# Editing a minibinder against a Neisseria CDI immunity protein

Target, a CDI immunity protein domain-containing protein from an unclassified Neisseria: MFIQNKLTYKKTNILNYKLIEFNEMPSFLEITIIEYLNRIYLDGYFLQAIQKLMQQYGDFSIEGCYGYYPDWESPYQEMHFHNGLVCFAVCYDDEDHRVYLTERQFFRYAKEACLRFIELHPEHRDFVMNIVDNWKPKYPDKFPD

Starting minibinder: VSERVLEEAVERAKRLVEEEDPERAHGLRVDEIKAYPNEEIGITIIMVVLINGEGTVYRAFLRVNRRGRWEVLQLSRLDEDWRRRR

Here is the predicted structure of the unmutated complex.
Amino acid sequence: MFIQNKLTYKKTNILNYKLIEFNEMPSFLEITIIEYLNRIYLDGYFLQAIQKLMQQYGDFSIEGCYGYYPDWESPYQEMHFHNGLVCFAVCYDDEDHRVYLTERQFFRYAKEACLRFIELHPEHRDFVMNIVDNWKPKYPDKFPD
Amino acid sequence: VSERVLEEAVERAKRLVEEEDPERAHGLRVDEIKAYPNEEIGITIIMVVLINGEGTVYRAFLRVNRRGRWEVLQLSRLDEDWRRRR
Repeated sequence: MFIQNKLTYKKTNILNYKLIEFNEMPSFLEITIIEYLNRIYLDGYFLQAIQKLMQQYGDFSIEGCYGYYPDWESPYQEMHFHNGLVCFAVCYDDEDHRVYLTERQFFRYAKEACLRFIELHPEHRDFVMNIVDNWKPKYPDKFPD
Repeated sequence: VSERVLEEAVERAKRLVEEEDPERAHGLRVDEIKAYPNEEIGITIIMVVLINGEGTVYRAFLRVNRRGRWEVLQLSRLDEDWRRRR
């Protein structure tokens, strides 16, 4: 499987290049996951991110946008959180404000972003839909809903 | 949230619309502003709704921290149904 190169836009325009709109009264969790997905997209890394997070159960982070699964063998305490959750943070200053989603909560946001991505980039439909259609939680018995 | 922070949010939201949609950024006036402070993490989210002279509606989300640092979170152009729902 190849990883798509960074997407290129002639002009950065945040009005027209986002995957998910905020609702009128977004929670901090909603702001964080939506901003993570939109910023990864705007920087041209959306395909790499969904492959890592949804297909490989791995981490994907760029400067100021962090997304990762728990890793209890890591020496870093921030990696020690309940299996069945995924952690996201979006930081512009030196402060990290992490949010935790269940895998199924994450999937709902990620699927919405994927469907919007396909509308904007239909040449990637087969790759993206294969990931979405075959997605399963890493821990299916955790947080079944 | 102080009036000064709200005035700064409006100025920043207007500048954002001027930068991102310059052909429609005329006669911008504030229709609504809401602030969502979160003292636990030291940030405030501010929503600013702007309307231009032709009735085009924009919604901006901004954040500001305790040190006065501002970031843009999102800008949207809303359809005419937004005004009817209000």

All structures and effects on binding described here were computed, and none was measured.

## The loops carrying the target's Phe22 and Tyr92

The first variant, R59Y/Q74I, was modeled as binding far more weakly than the reference, meaning the best design so far. On neighboring binder strands, Arg59 had hydrogen-bonded to the backbone of the target's Phe22, and Gln74 to the backbones of Ile20 and Phe22. The variant could not be placed reliably on the target. Isoleucine's side chain cannot form such bonds, although either edit may have been responsible.

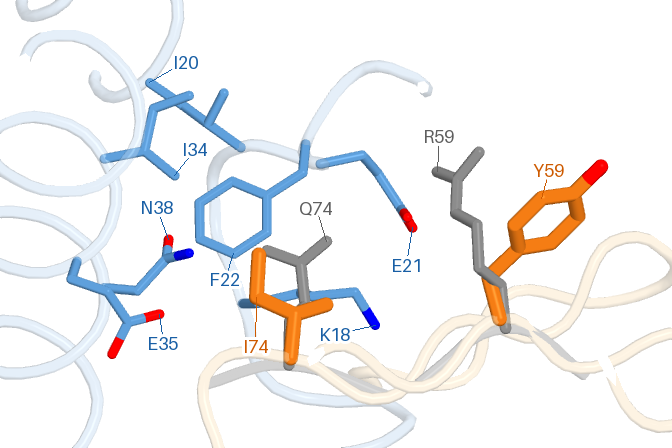
Q74I and R59Y laid onto the reference pose near target Lys18, Ile20, Glu21 and Phe22, with old side chains gray, new ones orange and target residues blue. Dashes in these pictures mark polar contacts in a single prediction; only those that persist from model to model count as bonds in the text.

In silico, N65D/R69Y lowered affinity. The binder's Asn65 had hydrogen-bonded to the target's Asp93, and Arg69 had rested against it. Neither replacement kept a stable contact, and binder Glu71 lost touch with target Tyr92. Adding a negative charge and removing a positive one plausibly suited this acidic loop poorly. The variant was dropped.

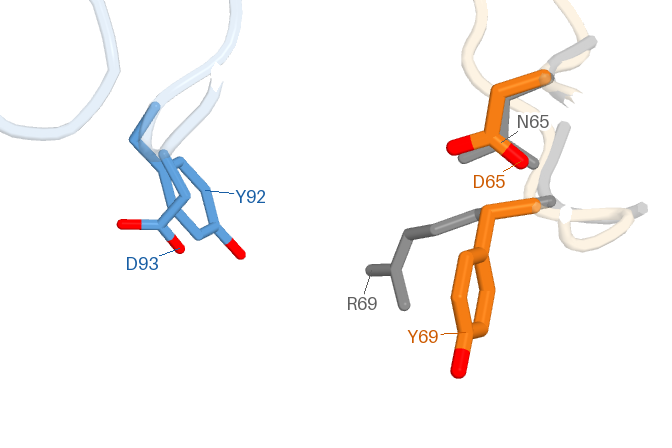
N65D and R69Y beside target Tyr92 and Asp93.

The R59Y/R63N variant was predicted to bind much worse. It replaced binder Arg59 again, along with Arg63, which had lain against the target's Tyr92, and no dependable binding mode emerged. Suspicion fell on R59Y, shared by two large losses, but that edit was never tested alone.

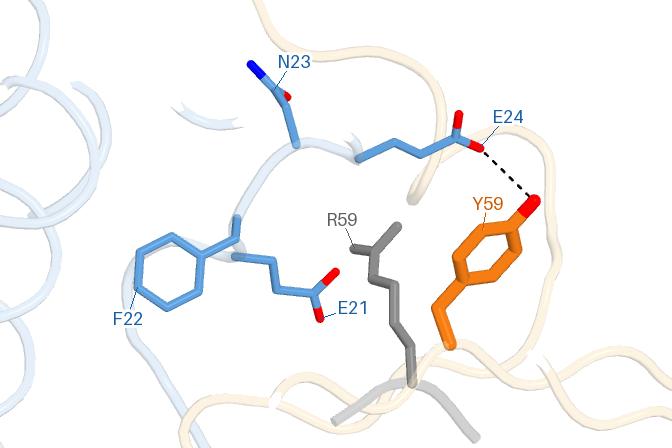
R59Y near target Glu21, Phe22, Asn23 and Glu24.

Computed binding strength for R69P was lower than for the reference. The binder's contact from this position to target Asp93 disappeared, and a new salt bridge from binder Arg66 to target Glu95 did not make up for it. Proline lacks arginine's reach and charge and fits poorly in strands, any of which could have mattered.

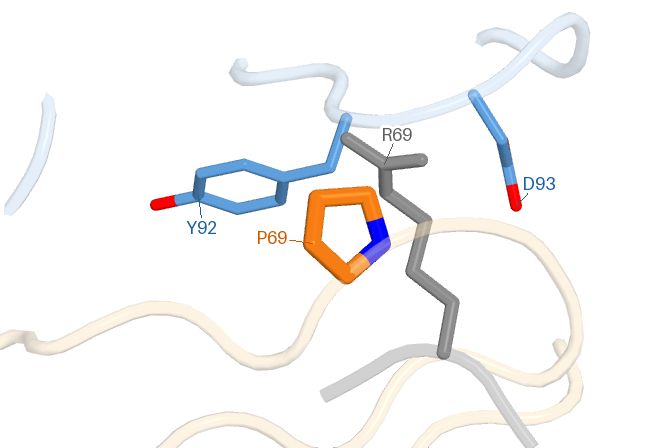
R69P near target Tyr92 and Asp93.

Modeling F61Q suggested severely impaired binding. Phe61, on the binder's third strand, had nestled against the target's Phe22 and Pro26, and with glutamine the complex became uncertain. A flexible, polar side chain was probably a poor substitute for a flat ring against these nonpolar residues.

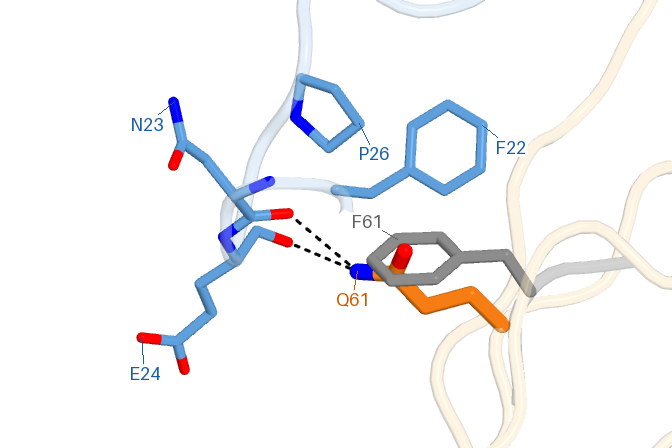
F61Q facing target Phe22, Asn23, Glu24 and Pro26.

## The target's stretch from Asn13 to Met25

In silico, L75E reduced affinity sharply. Leu75, on the binder's fourth strand, had covered the target's Ile14 and Leu15 while its backbone hydrogen-bonded to Lys18. The variant had no well-defined position on the target, likely because burying a charge against two hydrophobic side chains is costly.

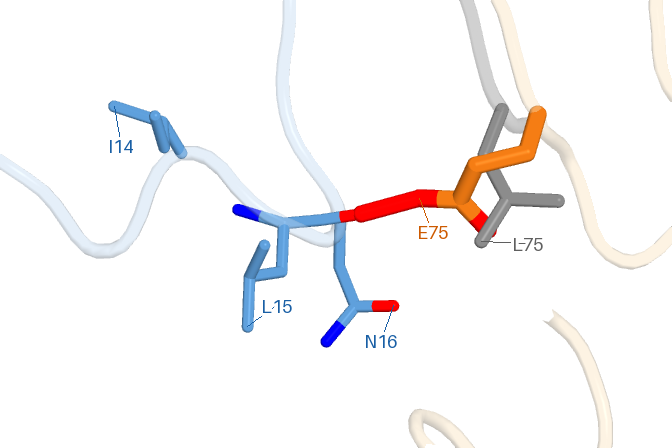
L75E beside target Ile14, Leu15 and Asn16.

The E20R variant was expected to bind far worse. Glu20, in the binder's helix, had touched the target's Ile14 and formed hydrogen bonds with Asn13 and the Ile14 backbone. With arginine, the model found no trustworthy arrangement. A long, positive side chain may have fitted badly here, though no contacts were available to show why.

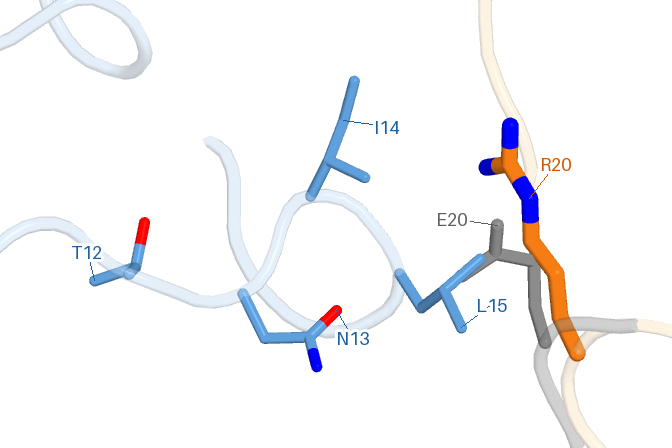
E20R beside target Thr12, Asn13, Ile14 and Leu15.

Predicted binding strength for L16I/K34R was about level with the reference, which stayed in place. In the binder's helix, Ile16 touched the target's Ile14 as leucine had, and on its first strand, Arg34 kept lysine's salt bridge to target Glu24. Both edits preserved the original chemistry.

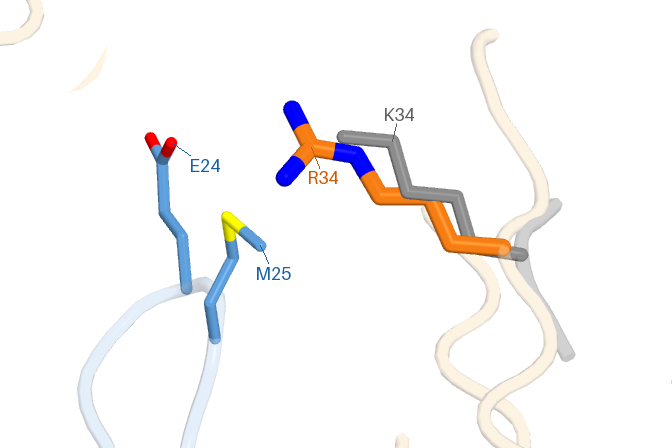
K34R near target Glu24 and Met25.

When L16Y/K34Q was modeled, it appeared to weaken binding. These less conservative edits gave up both the contact with target Ile14 and the salt bridge to Glu24, and binder Ile43 also came away from target Phe28. Tyrosine's bulk or glutamine's lack of charge could have been the cause.

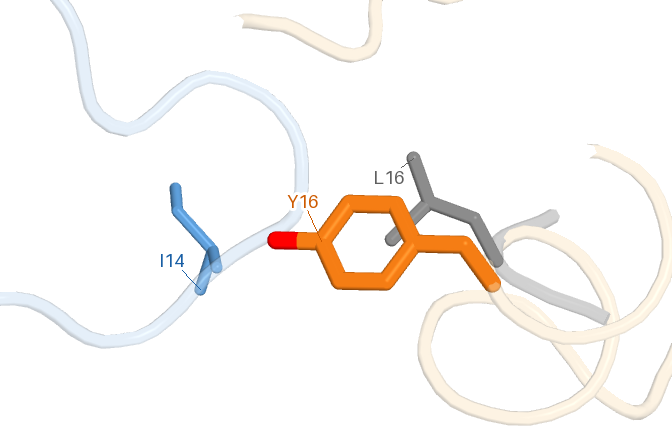
L16Y near target Ile14.

In silico, Q74H caused a large drop in affinity. The binder's Gln74 had fitted against target Lys18, Glu21 and Phe22, with hydrogen bonds to the Ile20 and Phe22 backbones. Histidine left the complex without a convincing structure. Although polar, its ring probably could not reproduce the reach and bonding geometry of glutamine's amide.

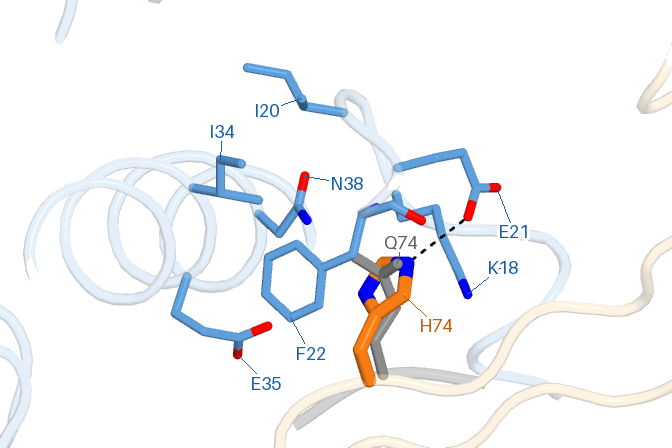
Q74H among target Lys18, Ile20, Glu21 and Phe22.

## The surface around the target's Glu24

The Y36E/F61Y variant was predicted to bind better and became the reference. Binder position 36 lost its hydrogen bond to the backbone of target Glu24 but still touched Met25. Tyr61 kept the ring contacts with Phe22 and Pro26 and now bonded to the Glu24 backbone itself, presumably through its hydroxyl. Binder Lys34 and Ile45 also reached Met25, while Ile43 left Phe28. The new bond from Tyr61 was an appealing explanation, but the two edits were never separated.

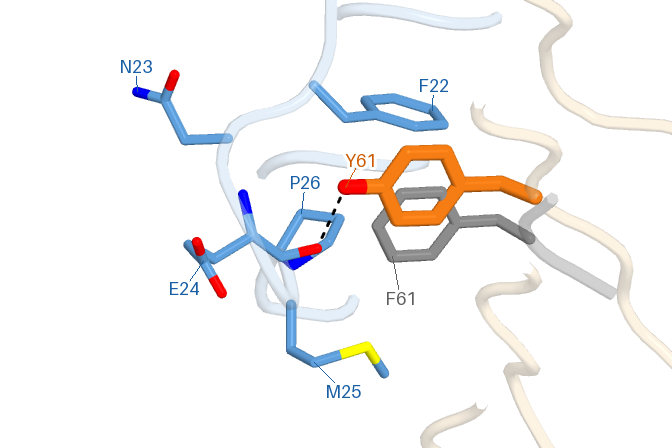
F61Y against target Phe22, Glu24, Met25 and Pro26.

Computed binding strength for Y61L/L73I fell far below that of the new reference. The binder's Leu61 still touched target Phe22 and Pro26 but lost both the packing and the hydrogen bond with Glu24, and Lys34 lost Met25. Ile73 kept leucine's contacts with Phe22 and Ile31 and added Glu35. This hinted that hydrophobicity alone was insufficient at position 61, though L73I may have contributed.

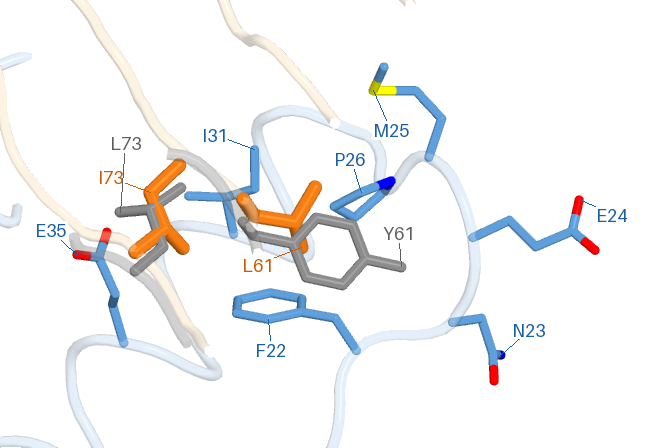
Y61L and L73I near target Phe22, Glu24, Pro26, Ile31 and Glu35.

Modeled by itself, K34R appeared to leave binding unaffected and was not kept. The binder's arginine still lay against target Met25, but this time made no salt bridge to Glu24. That bridge therefore seemed dispensable, at least with a positive side chain still present.

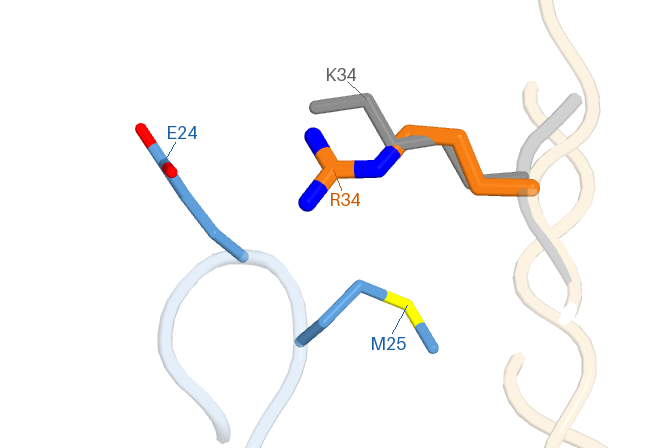
K34R beside target Glu24 and Met25.

## The target's Ile14 and Leu15

In silico, E20Y made little difference to affinity, so glutamate stayed. The binder's Tyr20 gave up the hydrogen bond to the target's Ile14 backbone and the contact with Leu15, but leaned on Asn13 and Ile14 and bonded to Asn13 through its own backbone. Binder Leu16 and Gln74 lost touch with Ile14 and Lys18, respectively. The ring's packing may have offset these losses, and a negative charge was apparently not required here.

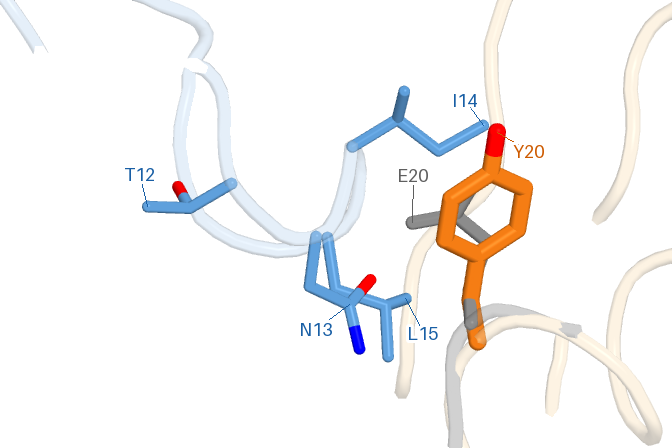
E20Y against target Asn13, Ile14 and Leu15.

The L75R variant was predicted to bind worse. The binder's backbone hydrogen bond to target Lys18 survived, but position 75 no longer covered Ile14 and Leu15. Binder Leu16 and Glu20 also let go of Ile14, although Ile43 regained Phe28. With both charges now disfavored, this spot seemed to need a nonpolar side chain.

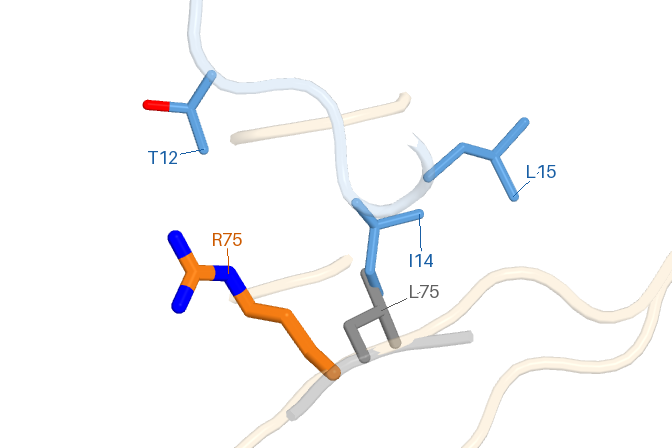
L75R near target Thr12, Ile14 and Leu15.

## The target's acidic patches and Tyr92

Modeled binding strength for M47R was similar to that of the reference, which was retained. Met47, on the binder's second strand, had only grazed target Glu24 and Met25. Arginine formed a salt bridge with Glu24, and binder Arg59 gained one with Glu21. Such bridges often yield little, because the charges must shed water to pair, and that may have applied here.

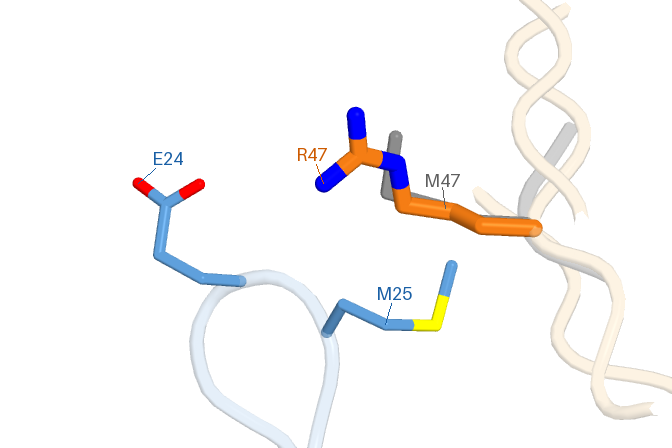
M47R near target Glu24 and Met25.

Modeling E71V indicated enhanced binding, and the edit was carried forward. Valine, on the binder's fourth strand, sat against the target's Tyr92 as glutamate had, and binder Ile43 recovered its contact with Phe28. The contacts alone did not explain the gain. Valine favors strands, suits an aromatic neighbor and removed a negative charge near target Glu35, all of which could have helped.

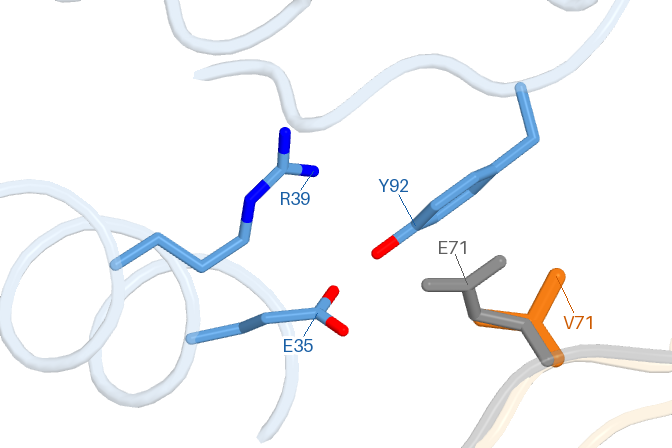
E71V near target Glu35, Arg39 and Tyr92.

In silico, A35M/R69K lowered affinity against this updated reference. Binder position 35 only brushed target Met25 before and after. Arg69 had packed and formed a salt bridge with target Asp93, whereas Lys69 merely skimmed Tyr92. Binder Leu73 gained a contact with Glu35. Positive charge alone seemed not to replace arginine, although an effect of A35M could not be excluded.

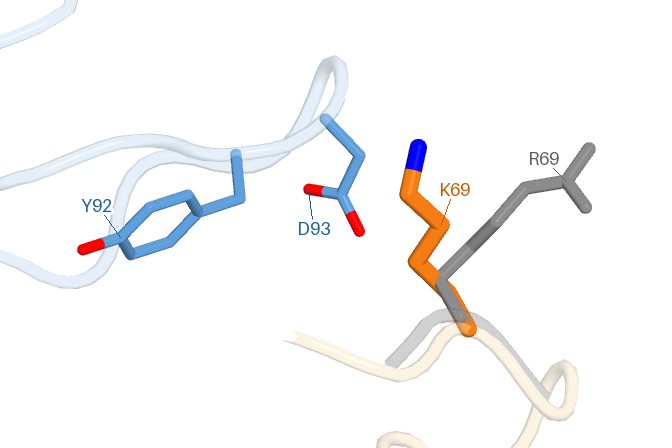
R69K near target Tyr92 and Asp93.

The K34Y/R69Y variant was expected to bind much worse. The binder's Tyr34 kept target Met25, and Tyr69 packed against Tyr92 and Asp93 and bonded to the Tyr92 backbone. However, the salt bridges to Glu24 and Asp93 vanished. Elsewhere, binder Ile45 lost Met25, Arg59 its bond to Phe22, and Arg63 its bridge to Glu95. Removing two positive charges opposite an acidic surface probably outweighed the new ring contacts.

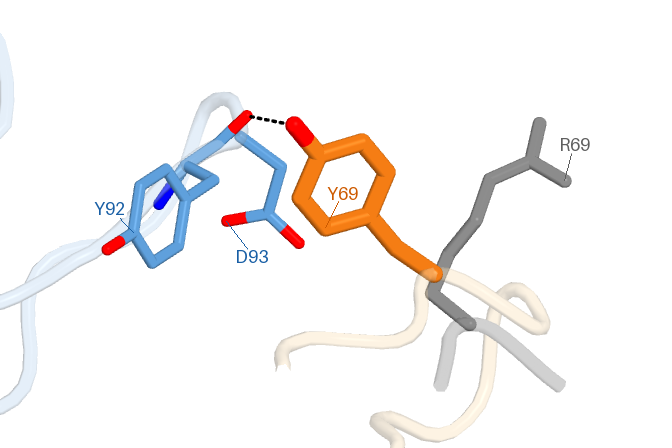
R69Y against target Tyr92 and Asp93.

## The whole interface

The best design carried Y36E/F61Y/E71V. It had a confidently modeled interface and was predicted to bind far better than the starting minibinder.

Final sequence: VSERVLEEAVERAKRLVEEEDPERAHGLRVDEIKAEPNEEIGITIIMVVLINGEGTVYRAYLRVNRRGRWVVLQLSRLDEDWRRRR

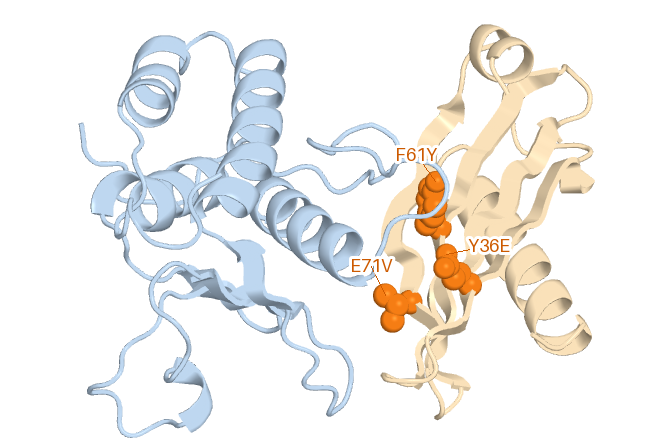
The final complex, with the target pale blue, the binder pale orange and the side chains changed by Y36E/F61Y/E71V as orange spheres.

The predictions favored a binder that gripped the target's loop from Ile14 to Pro26 through both nonpolar packing and backbone hydrogen bonds. They called for leucine at binder position 75 over Ile14 and Leu15, and glutamine at 74 along the Ile20 and Phe22 backbones. Position 61 did best with an aromatic ring against Phe22 and Pro26, with tyrosine, tested alongside Glu36, also bonding to Glu24. Arg59 seemed worth keeping, on less direct evidence.

At the target's loop from Tyr92 to Glu95, the predictions favored a small nonpolar valine at binder position 71 and arginine at 69, with Arg63 and Asn65 retained nearby. Position 34 accepted lysine or arginine, and position 20 glutamate or tyrosine. The changes they advised against were a charge at 75, arginine at 20, replacing Gln74, losing the ring at 61, and stripping positive side chains that faced the target's acidic residues.